Student: A lone tryptophan stands out at the site, beside a lysine on one helix of my target, the DUF3788 domain-containing protein from Bacillota.

The target sequence: MDIQQDSTHIPQIEDFYAVIHNKLFEKFLQAMKDIFSCEPQMEFSRCTWEYGWNMKFKKRGRNLCTLYAREQYFTLLIIIGKKEAPYLEALLPHLGNAMQEIIQETAEGNGQRWLMIDVEDEGSVYQDIWKLLALRACCYDVAESE

The starting design, a 64-residue minibinder: MEEIKEEFIELYEEMIENAKDKKKFAKYFSALFDLVLENGITGPIFEELEELALEEIEERKKKQ

Predicted complex (target, then binder):
């Protein structure tokens, strides 16, 4: 039985690493803790697109990203909403070409972009996720301080 | 290290002061997080510097 698809048994971080088998995953977890003071929360999805356990990273009740385990990499879902969209557009020139392509190829629905980002190595995509995550964390707070 | 802290505070202040100008916000935001990543600024240090920057912003508002 695949532990990632068994809703009756909450996996540990080690179980995710056993699937991913990439030290970048451990580096990502440490960076989320170091930069955003954010620990993963295990959640089970019954959605047929991404059935099984995932990791949600929340700050102040807001989901910064969702992590899906893959073999030898991981995928992040980062949702850029209506409020963040103008700031994302302004940020594009400061992102690498690979991330710009991911964003441009992601269809906007109801003012949102559901960015599915495959993180395979420490290249430009990995470097750029932090600006997207920070945008999720900071943009809401900046708008409220008005 | 002290130079890095001063640069962080300056960039953070500029980012907040320019929040309504999306191009300026993105400029300072990008520079700030480049600094964070290049220097391995951890969450506790980030939060400390953020507090100092916000205190300076508030102090300037009271003097103006």
């Amino acid at each position: 039985m695949d532990i990632q698809q068994d809703s009756t048994h909450i996996p540990q971080i080690e179980d995710f690493y056993a699937v991913i088998h990439n030290k970048l995953f451990e580096k990502f977890l440490q960076a989320m803790k170091d930069i955003f003071s954010c620990e993963p929360q295990m959640e089970f999805s019954r959605c047929t697109w991404e059935y099984g356990w995932n990791m949600k990273f929340k700050k102040r009740g807001r989901n910064l990203c969702t992590l899906y385990a893959r073999e030898q990499y991981f995928t992040l879902l980062i949702i850029i909403g209506k409020k963040e969209a103008p700031y994302l557009e302004a940020l594009l020139p400061h992102l690498g070409n690979a991330m710009q392509e991911i964003i441009q190829e992601t269809a906007e629905g109801n003012g949102q972009r559901w960015l599915m980002i495959d993180v395979e190595d420490e290249g430009s995509v990995y470097q750029d996720i932090w600006k997207l995550l920070a945008l999720r964390a900071c943009c809401y707070d900046v708008a409220e301080s008005e | 290290m002290e130079e890095i802290k001063e640069e962080f505070i300056e960039l953070y202040e500029e980012m907040i002061e320019n929040a309504k100008d999306k191009k300026k916000f993105a400029k300072y935001f990008s520079a700030l997080f480049d600094l964070v990543l290049e220097n391995g600024i951890t969450g506790p240090i980030f939060e400390e510097l953020e507090e100092l920057a916000l205190e300076e912003i508030e102090e300037r508002k009271k003097k103006q």

What lies near that tryptophan, W130?

Tutor: The target's K131, and a largely nonpolar helical surface including L91, A134 and L135, facing the binder's second helix. Structures and binding changes here all come from a computational model, without measurement. Each design is compared with the best so far, the parent sequence.

Student: Take K to P at position 22, early in the binder's second helix, where lysine touches the target's P86 and Y87. Would you expect a looser hold?

Tutor: No, the predicted hold tightens, and the edit stays. Proline keeps those neighbours while the pose shifts. Its rigid ring may suit the start of a helix.

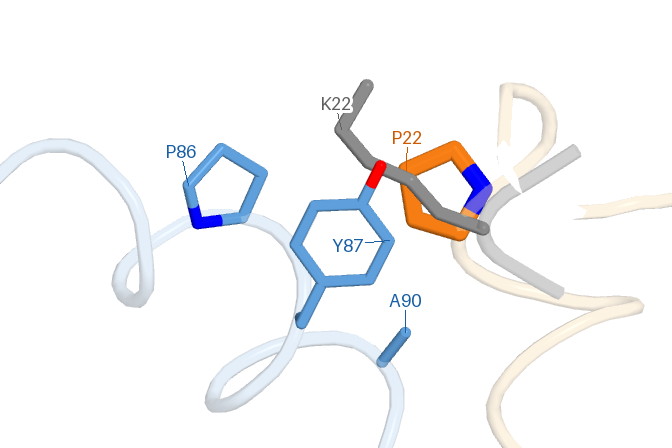
K to P at position 22 near the target's P86 and Y87, with the old side chain gray, the new orange and target residues blue. Throughout, dashed lines are the polar contacts of just the one model drawn; the discussion ignores those that don't recur across predictions.

Student: How would you describe G to K at position 43, in the third helix? Glycine's backbone hydrogen-bonds to that of the target's D34.

Tutor: Negative for predicted binding. The bond survives a shift in pose, and lysine reaches the target's S37, but it also approaches K59, which probably repels it.

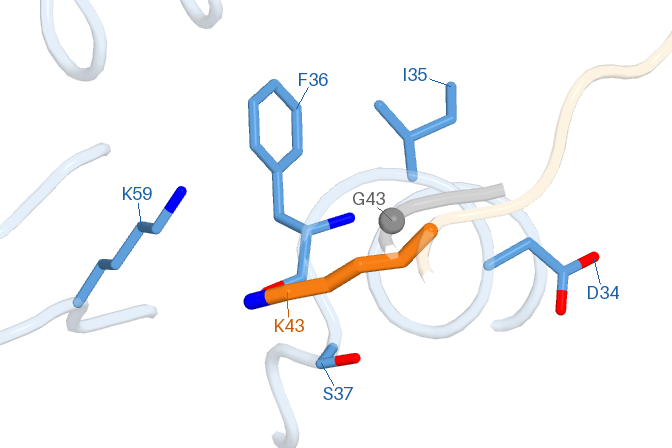
G to K at position 43, near the target's D34, S37 and K59.

Student: Is F to W at position 33 favourable? This second-helix phenylalanine rests on the target's A134.

Tutor: Yes, greatly, by prediction, and it joins the parent sequence. Tryptophan keeps A134 and reaches the target's I35 and F36, although the binder's A26 loses L91. The larger ring likely buries more nonpolar surface.

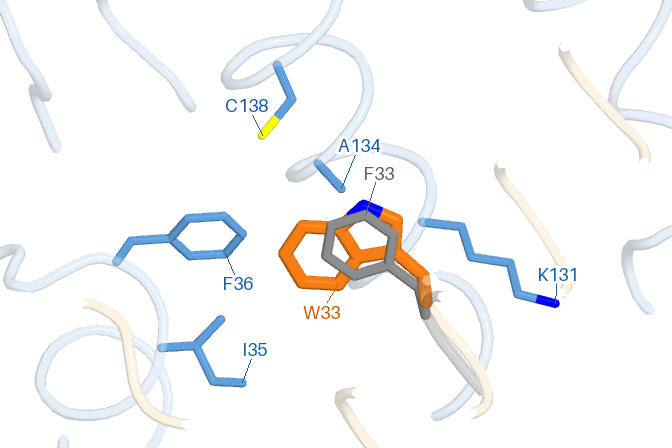
F to W at position 33, near the target's I35, F36 and A134.

Student: Would A to Q at position 26, which lies against the target's A90, loosen the hold?

Tutor: Yes, the expected hold is far looser, with no reliable pose. Glutamine may be too long and polar for so close a fit.

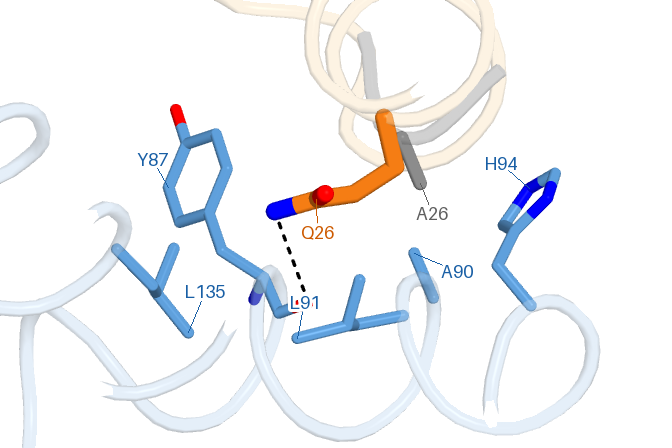
A to Q at position 26, near the target's A90 and L91.

Student: What about K to H at position 23, S to A at position 30 and D to Y at position 34? Lysine grazes the target's A90, serine touches H94 and hydrogen-bonds to K131, and aspartate forms a salt bridge with K131.

Tutor: Strongly negative, most likely, and the model cannot place the binder confidently. Removing K131's polar partners could explain it, but no edit is isolated.

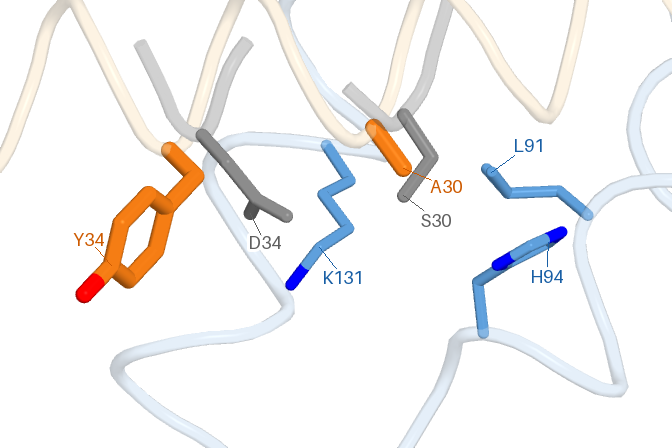
S to A at position 30 and D to Y at position 34, near the target's H94 and K131.

Student: Does K to Y at position 27 help? That lysine only brushes the target's H94.

Tutor: It is predicted to be neutral and is not kept. Tyrosine settles against H94, but perhaps this contact is too exposed to matter.

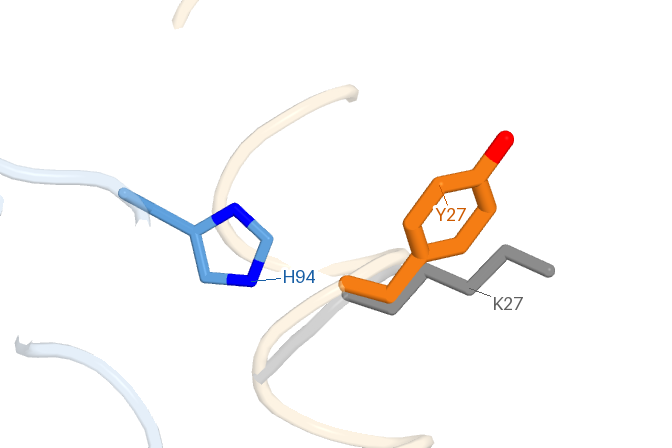
K to Y at position 27, beside the target's H94.

Student: Consider S to N at position 30, G to D at position 43 and E to K at position 50. Serine meets the target's H94 and K131, glycine bonds to its D34, and the third-helix glutamate has no lasting partner. A looser hold?

Tutor: No, a tighter one is predicted, and all three carry forward. Asparagine keeps serine's contacts and also nestles against K131. Aspartate retains the backbone bond, touches the target's F36, hydrogen-bonds to S37 and forms a salt bridge with K59. Lysine pairs with the target's D141, though near the positive R60. Better charge matching seems plausible, but the credit cannot be divided.

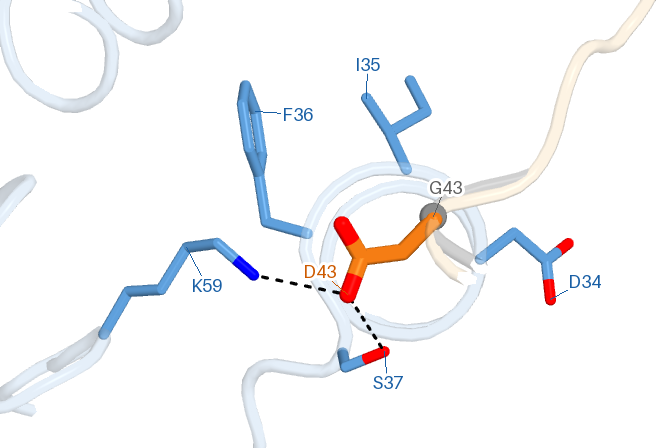
G to D at position 43, near the target's F36, S37 and K59.

Student: What is the impact of E to R at position 47, where glutamate forms a salt bridge with the target's R60?

Tutor: Negligible, most likely, so the parent sequence stands. Arginine finds no steady partner, suggesting the bridge contributes little. The binder's W33 picks up the target's K131.

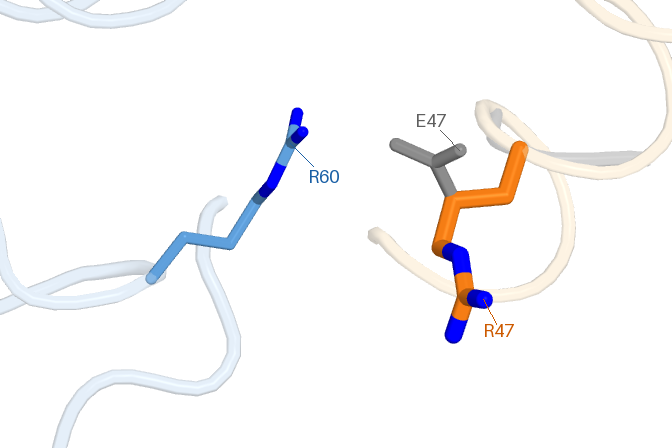
E to R at position 47, near the target's R60.

Student: Is N to D at position 30 favourable? Asparagine touches the target's H94 and hydrogen-bonds to K131.

Tutor: Neither favourable nor harmful in the model, so asparagine stays. Aspartate hydrogen-bonds to H94 and forms a salt bridge with K131. The cost of stripping water from a charge may offset that attraction.

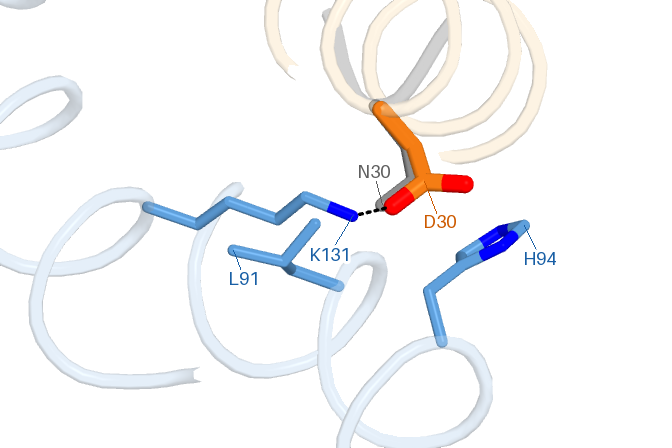
N to D at position 30, near the target's H94 and K131.

Student: Would I to V at position 4, I to A at position 16 and K to E at position 23 weaken the hold? Neither first-helix isoleucine steadily contacts the target now, and lysine skims its A90.

Tutor: No, the computed hold is about the same, and none is kept. The replacements remain just as peripheral, which probably explains it.

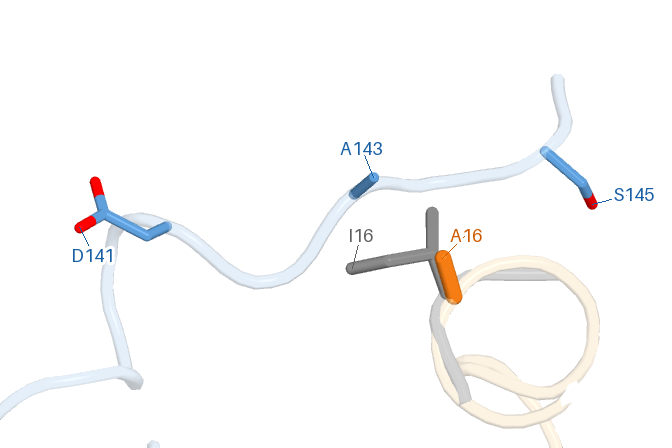
I to A at position 16, with the target's D141, A143 and S145.

Student: How about F to A at position 25, N to Y at position 30 and E to Q at position 47? Phenylalanine covers the target's Y87, C138 and V142, asparagine meets H94 and K131, and glutamate pairs with R60.

Tutor: Negative for expected binding. Alanine hardly reaches Y87, and glutamine hardly reaches R60. Tyrosine adds the target's L91 but gives up the hydrogen bond to K131. The binder's P22, A26 and F29 also lose contacts, despite gains elsewhere. I suspect the missing phenylalanine ring, though it is not isolated.

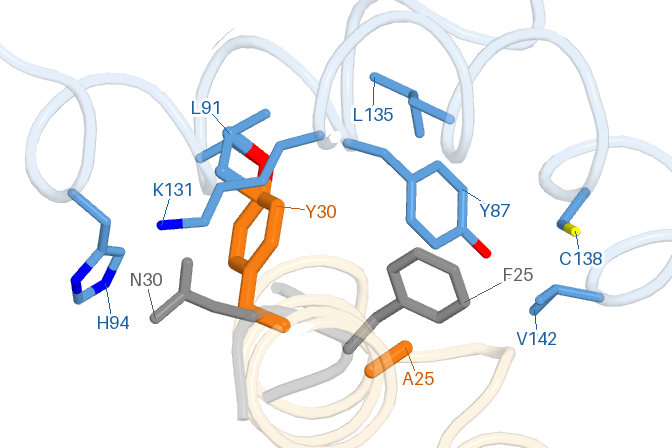
N to Y at position 30 and F to A at position 25, near the target's Y87, H94 and K131.

Student: Is K to E at position 23 helpful alone, given lysine's faint contact with the target's A90?

Tutor: The prediction is neutral, so lysine remains. Glutamate's contact is equally faint, and charge seems unimportant here.

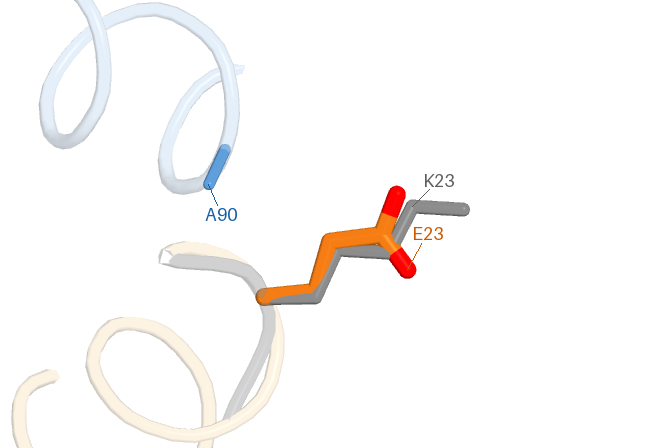
K to E at position 23, near the target's A90.

Student: Take I to A at position 16, D to Y at position 43 and E to K at position 55. Only aspartate steadily engages the target, at D34, F36, S37 and K59. Does the hold loosen?

Tutor: No, the modelled hold barely changes, and the parent sequence stands. Tyrosine keeps the backbone bond, lies against F36, S37 and K59, and hydrogen-bonds to the target's R60, perhaps making up for the lost salt bridge. The other two stay clear.

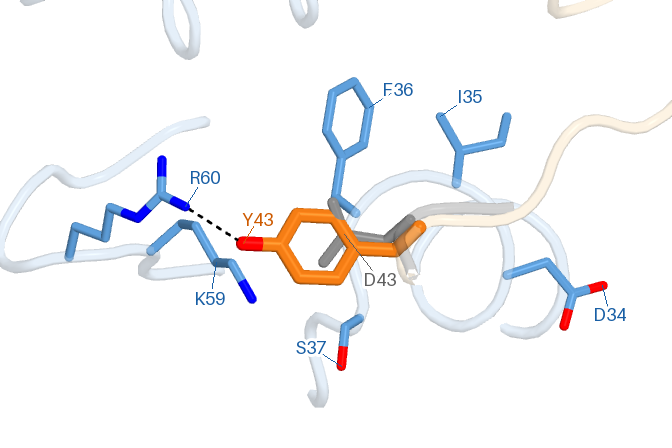
D to Y at position 43, near the target's S37, K59 and R60.

Student: How would you rate I to T at position 16, F to H at position 29 and K to Q at position 50? Isoleucine has no steady partner, phenylalanine sits among the target's L91, K131, A134, L135 and C138, and lysine pairs with D141.

Tutor: Negative, most likely. Histidine keeps A134 and L135 and hydrogen-bonds to K131's backbone, but loses L91 and C138. Threonine and glutamine make no lasting contact. A smaller, polar ring may fit this greasy patch poorly, though losing the D141 bridge could also matter.

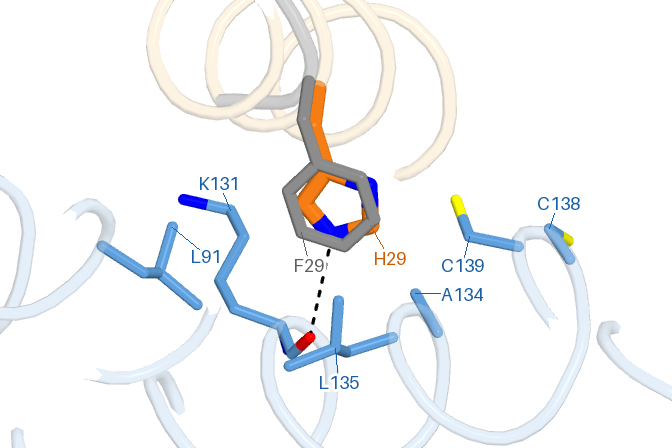
F to H at position 29, near the target's L91, K131 and L135.

Student: Are P to F at position 22, F to Y at position 29 and D to Y at position 34 favourable together? Proline touches the target's P86 and Y87, phenylalanine fills that nonpolar patch, and aspartate pairs with K131.

Tutor: No, highly unfavourable by prediction, with no trustworthy pose. Crowding or the lost salt bridge might be responsible. Both designs with tyrosine at 34 fare badly, but each carries other edits.

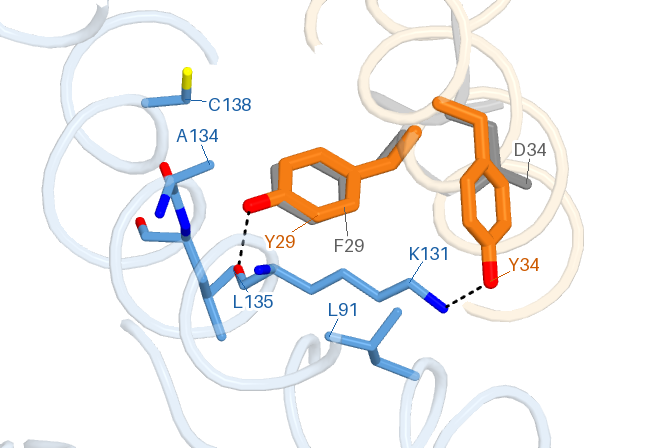
F to Y at position 29 and D to Y at position 34, near the target's K131 and L135.

Student: Would P to T at position 44 loosen the hold? This third-helix proline just grazes the target's S37.

Tutor: No, the expected hold is essentially unchanged, and proline stays. Threonine has no steady contact, and the binder's T42 slips off the target's D34. Both contacts seem dispensable.

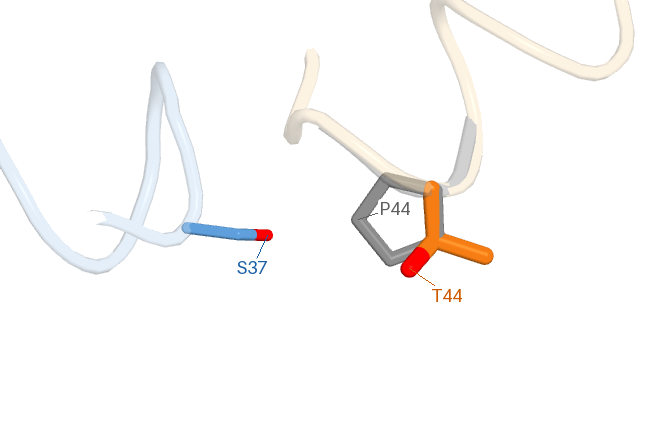
P to T at position 44, near the target's S37.

Student: What is the impact of F to I at position 29, where the ring spans the target's L91, K131, A134, L135 and C138?

Tutor: Strongly negative for predicted binding. Isoleucine keeps A134, L135 and C138 but misses L91 and K131, and new contacts elsewhere do not compensate. Being nonpolar is apparently insufficient without phenylalanine's breadth.

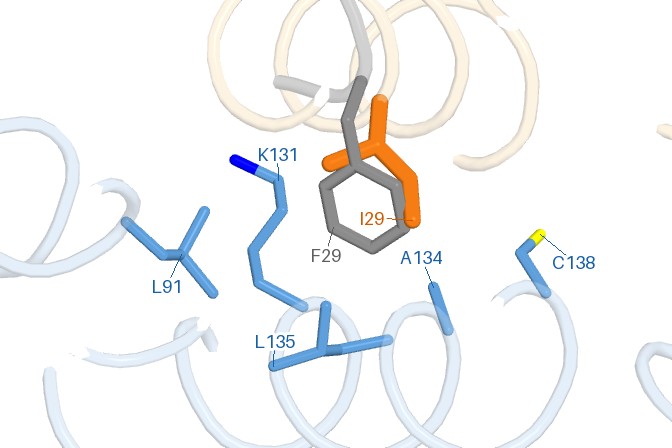
F to I at position 29, near the target's L91, K131 and L135.

Student: Which design is best overall?

Tutor: The one carrying P22, N30, W33, D43 and K50, predicted to bind far better than the start, with a confidently modelled interface.

Its sequence: MEEIKEEFIELYEEMIENAKDPKKFAKYFNALWDLVLENGITDPIFEELKELALEEIEERKKKQ

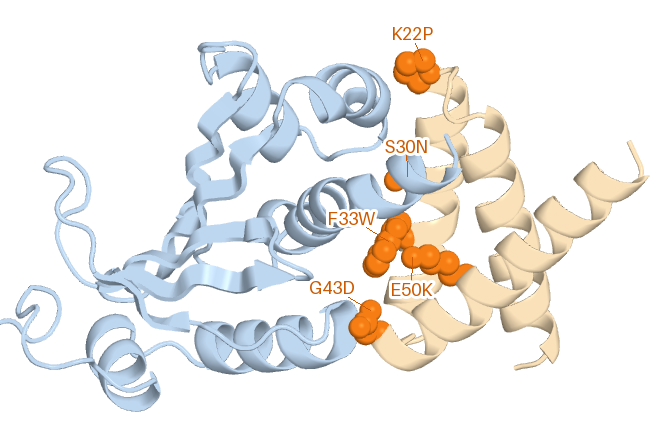
The final complex, with the target pale blue, the binder pale orange and side chains that differ from the start as orange spheres.

Student: So what does this target want from a binder?

Tutor: The predictions favor a nonpolar second-helix face: W33 against the target's I35, F36 and A134, F29 between L91 and L135, and probably F25 over Y87. They favor proline at binder position 22 and a small alanine at 26.

Around that core, they favor asparagine or aspartate at binder position 30 and probably aspartate at 34, both facing the target's K131. Aspartate or tyrosine suits 43, and lysine at 50 may help through the target's D141. Binder positions 23, 27, 44 and 47 appear tolerant. The predictions argue against lysine at 43 beside the target's K59, a long polar side chain at 26, and giving up phenylalanine at 29.